# Side-chain preferences of a minibinder against a clostridial acyl carrier protein

The target was an acyl carrier protein from Clostridia, with the sequence: MVLEKVKAILSEQFDVEEDSITPDTNLSEDLEADSLDVVDLLMSIEDEFEIEVPDEEIENIKTVDQLVKYIEANMK

The starting design was a minibinder of 81 residues: PPPTPDEIRALSREAFEEALRSEDDPDPERSIVRASEKAKDTMRELVRSAGEIGLIRTALIVIRQLELEELRRRQAANGNQ

In silico complex, binder last:
Amino acid sequence: MVLEKVKAILSEQFDVEEDSITPDTNLSEDLEADSLDVVDLLMSIEDEFEIEVPDEEIENIKTVDQLVKYIEANMK
Amino acid sequence: PPPTPDEIRALSREAFEEALRSEDDPDPERSIVRASEKAKDTMRELVRSAGEIGLIRTALIVIRQLELEELRRRQAANGNQ
Repeated sequence: MVLEKVKAILSEQFDVEEDSITPDTNLSEDLEADSLDVVDLLMSIEDEFEIEVPDEEIENIKTVDQLVKYIEANMK
Repeated sequence: PPPTPDEIRALSREAFEEALRSEDDPDPERSIVRASEKAKDTMRELVRSAGEIGLIRTALIVIRQLELEELRRRQAANGNQ
């Protein structure tokens, strides 16, 4: 399931418990991600789900829910 | 003036290679992962002032490629053992 895979990737990258991550989790505010962290995360997402996330979309993804919805809309 | 993509690629390679040379972890795979993390930190400071997502992606492409290549190189060296 997409959410479960996203939580695993976030847990590994940000060294947090998977159970602490919810759809409402904000990448910058709750995980203290800066722009490099977000791009790094999205490159991991691109590899895992075999999708592409254009630079202009990166700026619009702020929460876990937004990320999951983007993945679900773009995965094959 | 902000760095060009070619300058970013060169700086990213230099950052990874320097970080890898400075690693002293006895586990080669951990050394490679730590070198990648250090290279990202180095480039984070450089690209933060430029503020461009495309330059960040350029840096990360190089660092991730070098990390993967080094891990593959280590595995190939051990594959005949």

The site was mostly helical, with a hydrophobic patch of target Leu36, Val39 and Met43 set among acidic residues. From helix 3 of the binder, Ile53, Ile56 and Leu60 covered this patch, while Arg57 and Arg64 paired with nearby carboxylates. Binder helix 2 supplied further salt bridges through Lys40 and Arg44.

All structures and binding effects described here were computed, not measured. Each candidate was made from the best design so far, termed the incumbent, and compared with it.

## The flanks of the hydrophobic patch

The first candidate carried methionine in place of Arg48 and tyrosine in place of Ile53, and its predicted binding improved. Arg48 had made no lasting contact, whereas Met48 lay against target Asp34 and Leu36. Tyr53 kept the isoleucine's contacts with target Val39 and Asp55 and reached on to Ile58 and Glu59, forming a hydrogen bond with the latter. Either enlargement of the interface could have accounted for the gain, and both edits were carried forward.

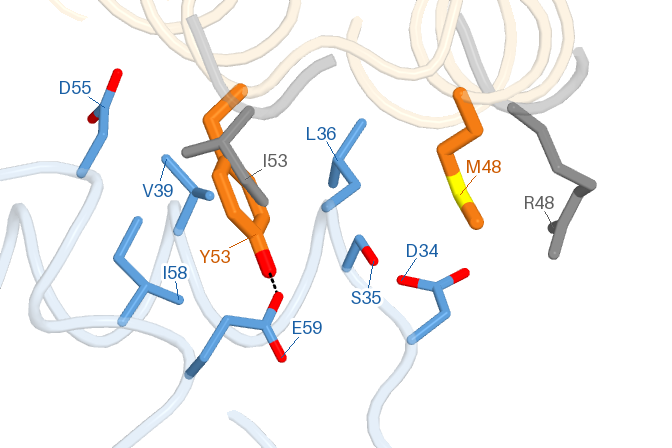
Tyrosine in place of Ile53 and methionine in place of Arg48, with old side chains gray, new ones orange, and target residues, including Asp34, Leu36, Val39 and Glu59, blue. In every panel, a dashed line is a polar contact in that particular model; the discussion ignores those that don't recur across predictions.

The computed affinity of a candidate with tyrosine in place of Lys40 and arginine in place of Ile61 came out far behind the incumbent's. Tyr40 offered target Asp40 a hydrogen bond where lysine had made a salt bridge, and binder position 61 only grazed target Met43 with either side chain. The lost charge pair was the likelier cause, although the edits were not separated.

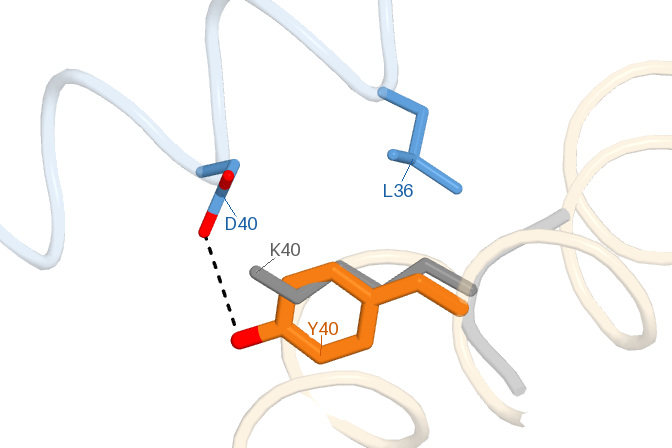
Tyrosine in place of Lys40, beside target Leu36 and Asp40.

With methionine in place of Lys40 and lysine in place of Arg44, the target was predicted to be engaged far worse than by the incumbent. The original residues had formed salt bridges to target Asp40 and to Asp34 and Asp37, respectively. The candidate could not be placed reliably on the target, so its contacts were unknown, but removing one charge and reshaping another plausibly weakened this network.

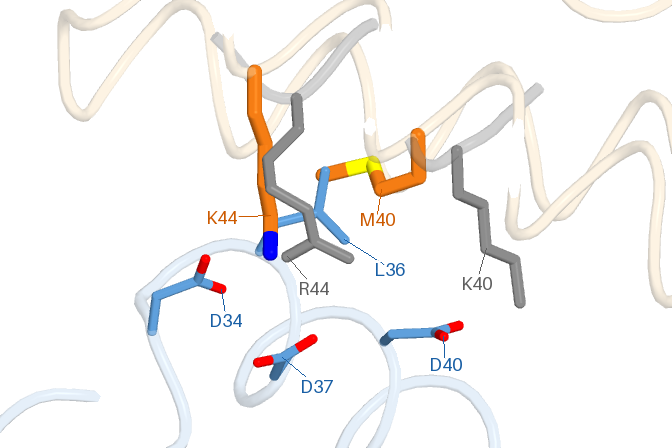
Lysine in place of Arg44 and methionine in place of Lys40, overlaid on the incumbent's pose near target Asp34, Leu36, Asp37 and Asp40.

## Along helix 3

Serine in place of Asn78 left predicted affinity about where it had been. Neither residue made steady contact with the target from this position near the binder's C terminus, which probably explained the indifference. The incumbent stood.

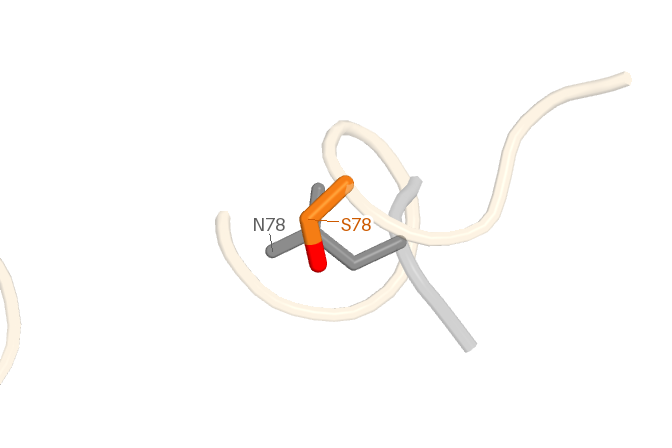
Serine in place of Asn78, with no target residue near enough to be drawn.

Tyrosine in place of Ile56 gave what was expected to be a far poorer binder. Ile56 had nestled against target Ser35, Leu36 and Val39, and no dependable binding mode emerged for its replacement. A rigid aromatic ring may have been too bulky for that space.

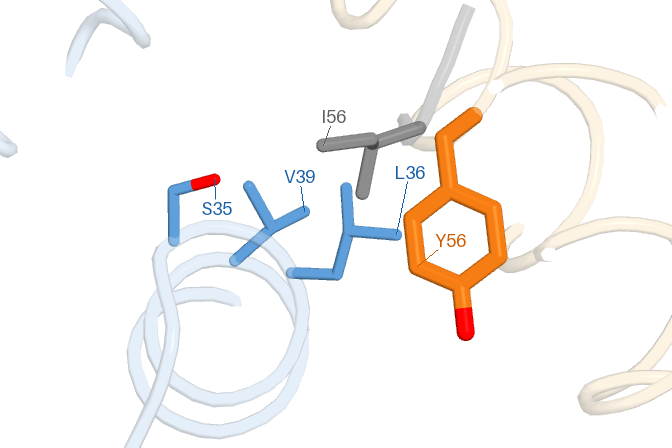
Tyrosine in place of Ile56, beside target Ser35, Leu36 and Val39.

For valine in place of Tyr53 together with aspartate in place of Arg64, the computed verdict was much weaker binding. Arg64 had formed salt bridges with target Asp40 and Asp47, donated hydrogen bonds to Ser44 and the Asp40 backbone, and leaned on Met43. The new arrangement was uncertain, but aspartate would be expected to repel those carboxylates, and valine to fall short of target Ile58 and Glu59. Neither edit could be blamed alone.

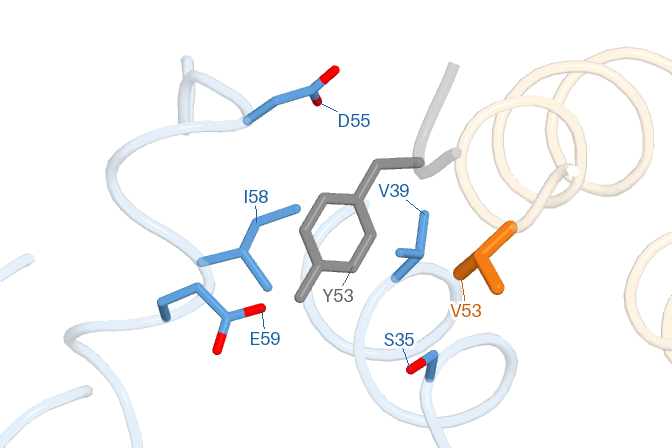
Valine in place of Tyr53, overlaid on the incumbent's pose near target Val39, Asp55, Ile58 and Glu59.

## Around target Asp34 and Leu36

The modelled affinity of the candidate with leucine in place of Met48 came out ahead, and it became the incumbent. Methionine had rested on target Asp34 and Leu36, whereas leucine lay against Asp34 and Ser35. This exchange did not obviously explain the gain, though the less flexible leucine may have lost less freedom on binding.

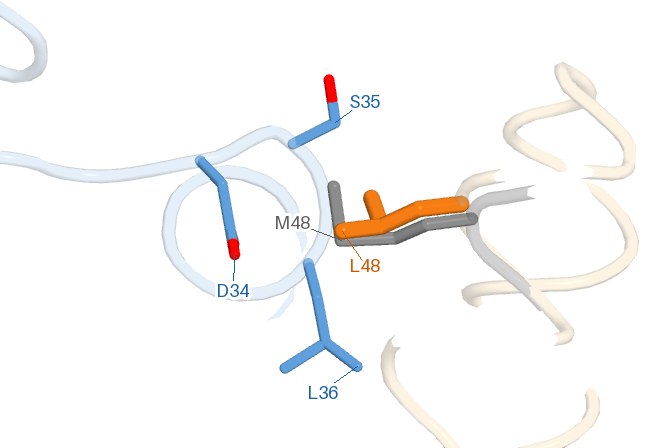
Leucine in place of Met48, beside target Asp34, Ser35 and Leu36.

With histidine in place of Arg44, predicted engagement of the target was far worse. Arginine had bridged target Asp34 and Asp37 while lying against Leu36, and the histidine candidate had no well-defined position on the target. Being shorter and mostly uncharged at neutral pH, histidine probably could not serve both carboxylates.

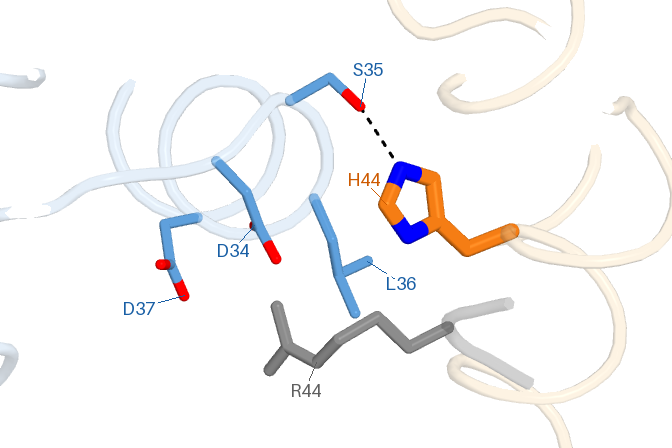
Histidine in place of Arg44, beside target Asp34, Ser35, Leu36 and Asp37.

Isoleucine in place of Leu60 roughly retained the incumbent's computed affinity. It preserved the contacts with target Val39, Asp40 and Met43 but lost that with Leu36. The middle of the patch thus appeared to tolerate a differently branched aliphatic residue of the same size. Leu60 was kept.

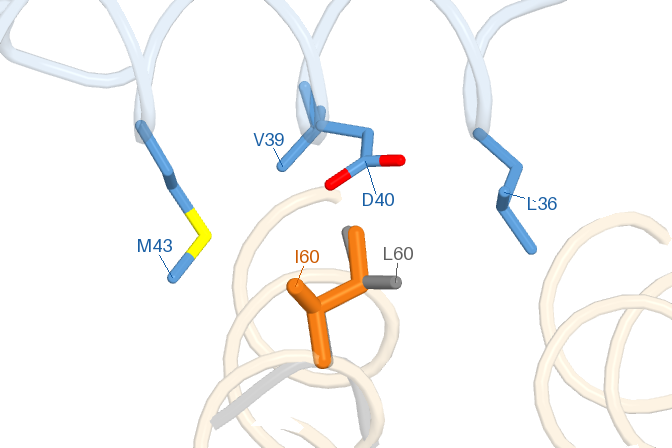
Isoleucine in place of Leu60, beside target Leu36, Val39, Asp40 and Met43.

## The acidic rim and the patch within it

Asparagine in place of Arg44, combined with phenylalanine in place of Arg57, was predicted to make a far poorer binder. Arg57 had paired with target Glu46 and Asp55 and formed a hydrogen bond to the backbone of target Val53. No trustworthy complex was obtained. The loss of salt-bridging charges on both helices was a reasonable explanation, with the share of each unresolved.

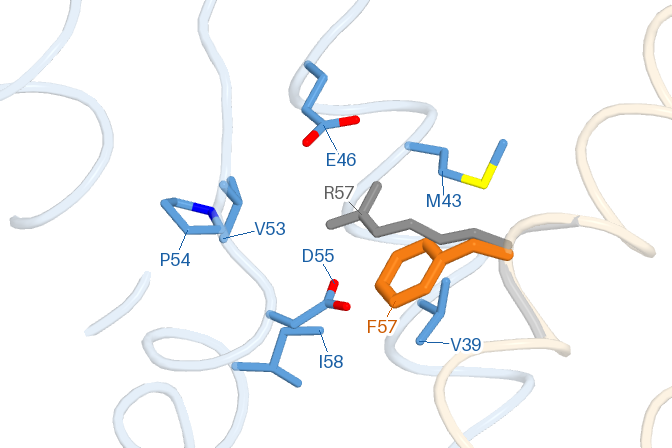
Phenylalanine in place of Arg57, overlaid on the incumbent's pose near target Glu46, Val53 and Asp55.

On lysine in place of both Arg44 and Ile61, the verdict was a large fall in predicted binding. Lys44 kept the salt bridge to target Asp34 and the contact with Leu36 but lost the bridge to Asp37, while Lys61, like isoleucine, merely brushed target Met43. This suggested that arginine's broad guanidinium group mattered beyond its charge, although a penalty from Lys61 could not be excluded.

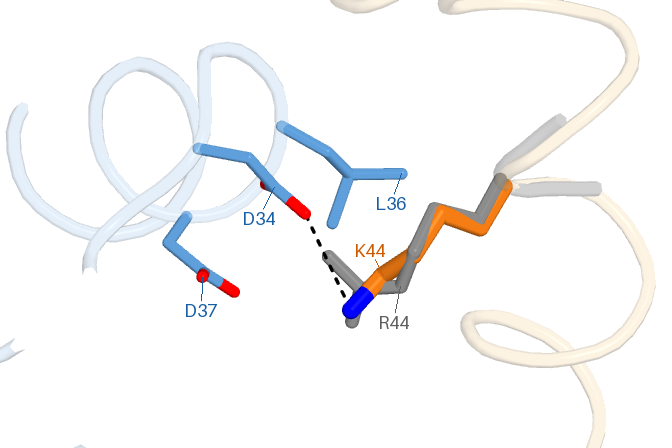
Lysine in place of Arg44, beside target Asp34, Leu36 and Asp37.

The candidate with leucine in place of Ile56 trailed the incumbent by a wide margin in computed affinity. Its placement was too uncertain to show whether the contacts with target Ser35, Leu36 and Val39 survived. Because the two isomers are alike in size and hydrophobicity, the result pointed to a sensitivity to shape.

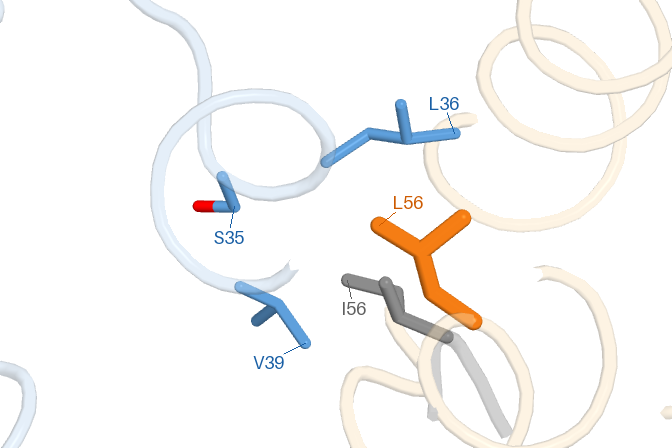
Leucine in place of Ile56, overlaid on the incumbent's pose near target Ser35, Leu36 and Val39.

With glutamine in place of Lys40, the target was expected to be held far more weakly, and no reliable bound structure was found. Glutamine is polar and fairly long but cannot reproduce lysine's salt bridge to target Asp40. As a lone edit, it implicated that charge more directly than the earlier pairs had.

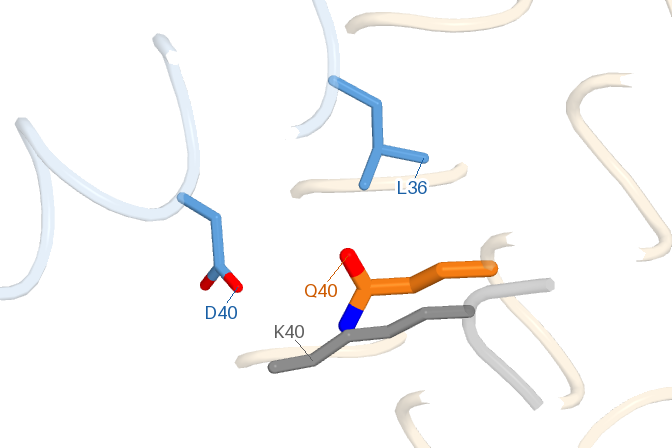
Glutamine in place of Lys40, overlaid on the incumbent's pose near target Leu36 and Asp40.

Asparagine in place of Lys40 greatly diminished predicted affinity. The salt bridge to target Asp40 was gone, leaving only a glancing contact with target Leu36. The short, neutral amide apparently offered nothing to compensate for the charge.

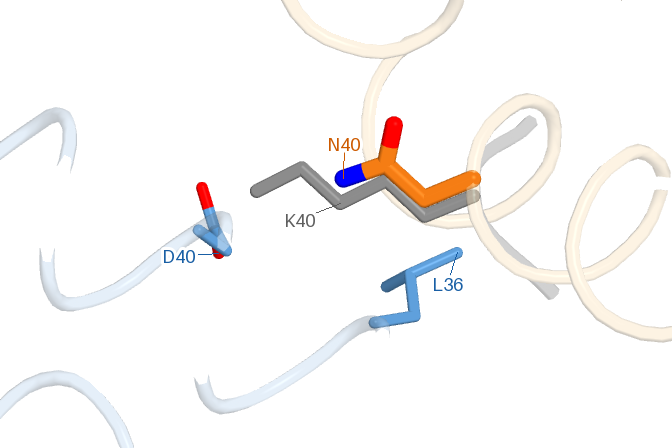
Asparagine in place of Lys40, beside target Leu36 and Asp40.

Asparagine in place of Arg57 was modelled as a much poorer binder, with no convincing position on the target. Asparagine presumably lacked both the reach and the charge to link target Glu46, Asp55 and the Val53 backbone. Replacing this arginine was therefore costly even with binder Arg44 intact.

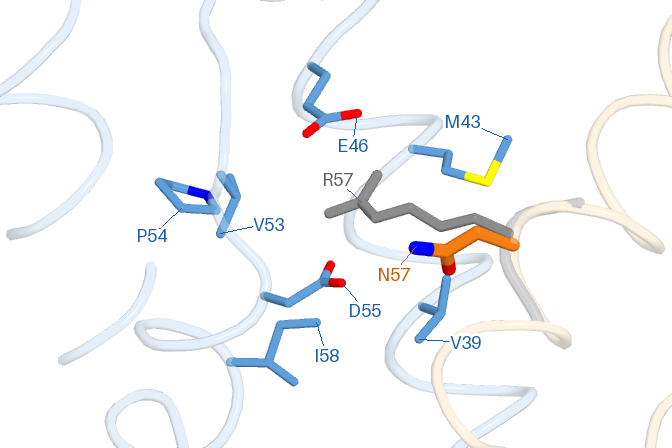
Asparagine in place of Arg57, overlaid on the incumbent's pose near target Glu46, Val53 and Asp55.

For valine in place of Arg44, computed binding worsened sharply, and the new contacts could not be assigned. A small hydrocarbon side chain cannot pair with target Asp34 or Asp37, so the result again suggested that those salt bridges were the main contribution of this position.

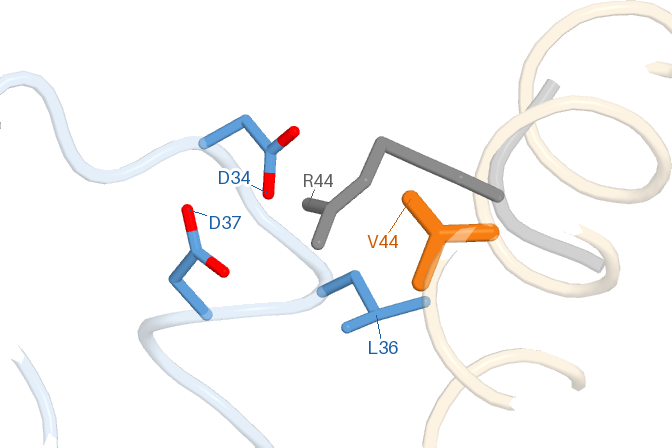
Valine in place of Arg44, beside target Asp34, Leu36 and Asp37.

The predicted affinity of the candidate with methionine in place of Ile56 came out ahead of the incumbent's, and the edit was adopted. Met56 met the same target residues, Ser35, Leu36 and Val39, and binder Val47 gained a contact with target Leu36. A flexible, unbranched chain may have fitted a space that suited neither leucine's fork nor tyrosine's ring, perhaps letting helix 2 settle closer.

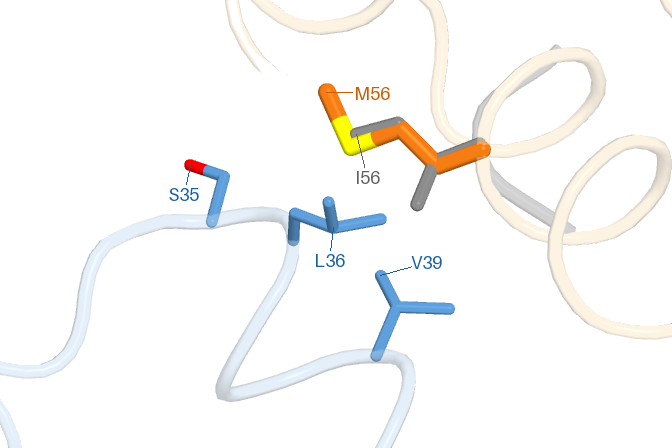
Methionine in place of Ile56, beside target Ser35, Leu36 and Val39.

## The interface as a whole

The best design overall carried leucine in place of Arg48, tyrosine in place of Ile53 and methionine in place of Ile56, and was predicted to bind far better than the starting design, through a confidently modelled interface.

Its sequence was: PPPTPDEIRALSREAFEEALRSEDDPDPERSIVRASEKAKDTMRELVLSAGEYGLMRTALIVIRQLELEELRRRQAANGNQ

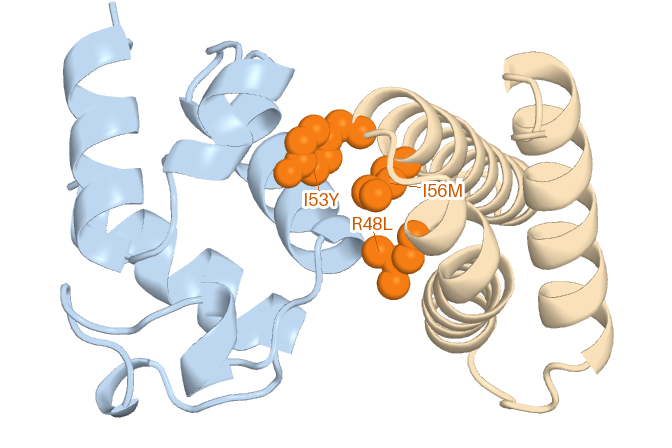
The final complex, with the target pale blue, the binder pale orange and the side chains that differ from the start as orange spheres.

The predictions favored a hydrophobic center bordered by long, positively charged side chains. On the binder, that border comprised Lys40 facing target Asp40, Arg44 spanning target Asp34 and Asp37, Arg57 between target Glu46 and Asp55, and Arg64 between target Asp40 and Asp47. Every candidate with a neutral residue at binder position 40, 44 or 57 fared far worse. Lysine at 44, aspartate at 64, valine at 53 and basic residues at 61 also warranted caution, though each was seen only alongside another edit.

For packing, the predictions favored leucine at binder position 48, a tyrosine at 53 able to reach target Ile58 and Glu59, and methionine at 56, with binder Val47 lending support against target Leu36. Binder position 60 accepted leucine or isoleucine about equally. Position 56 was more selective, and leucine and tyrosine were the side chains to avoid there.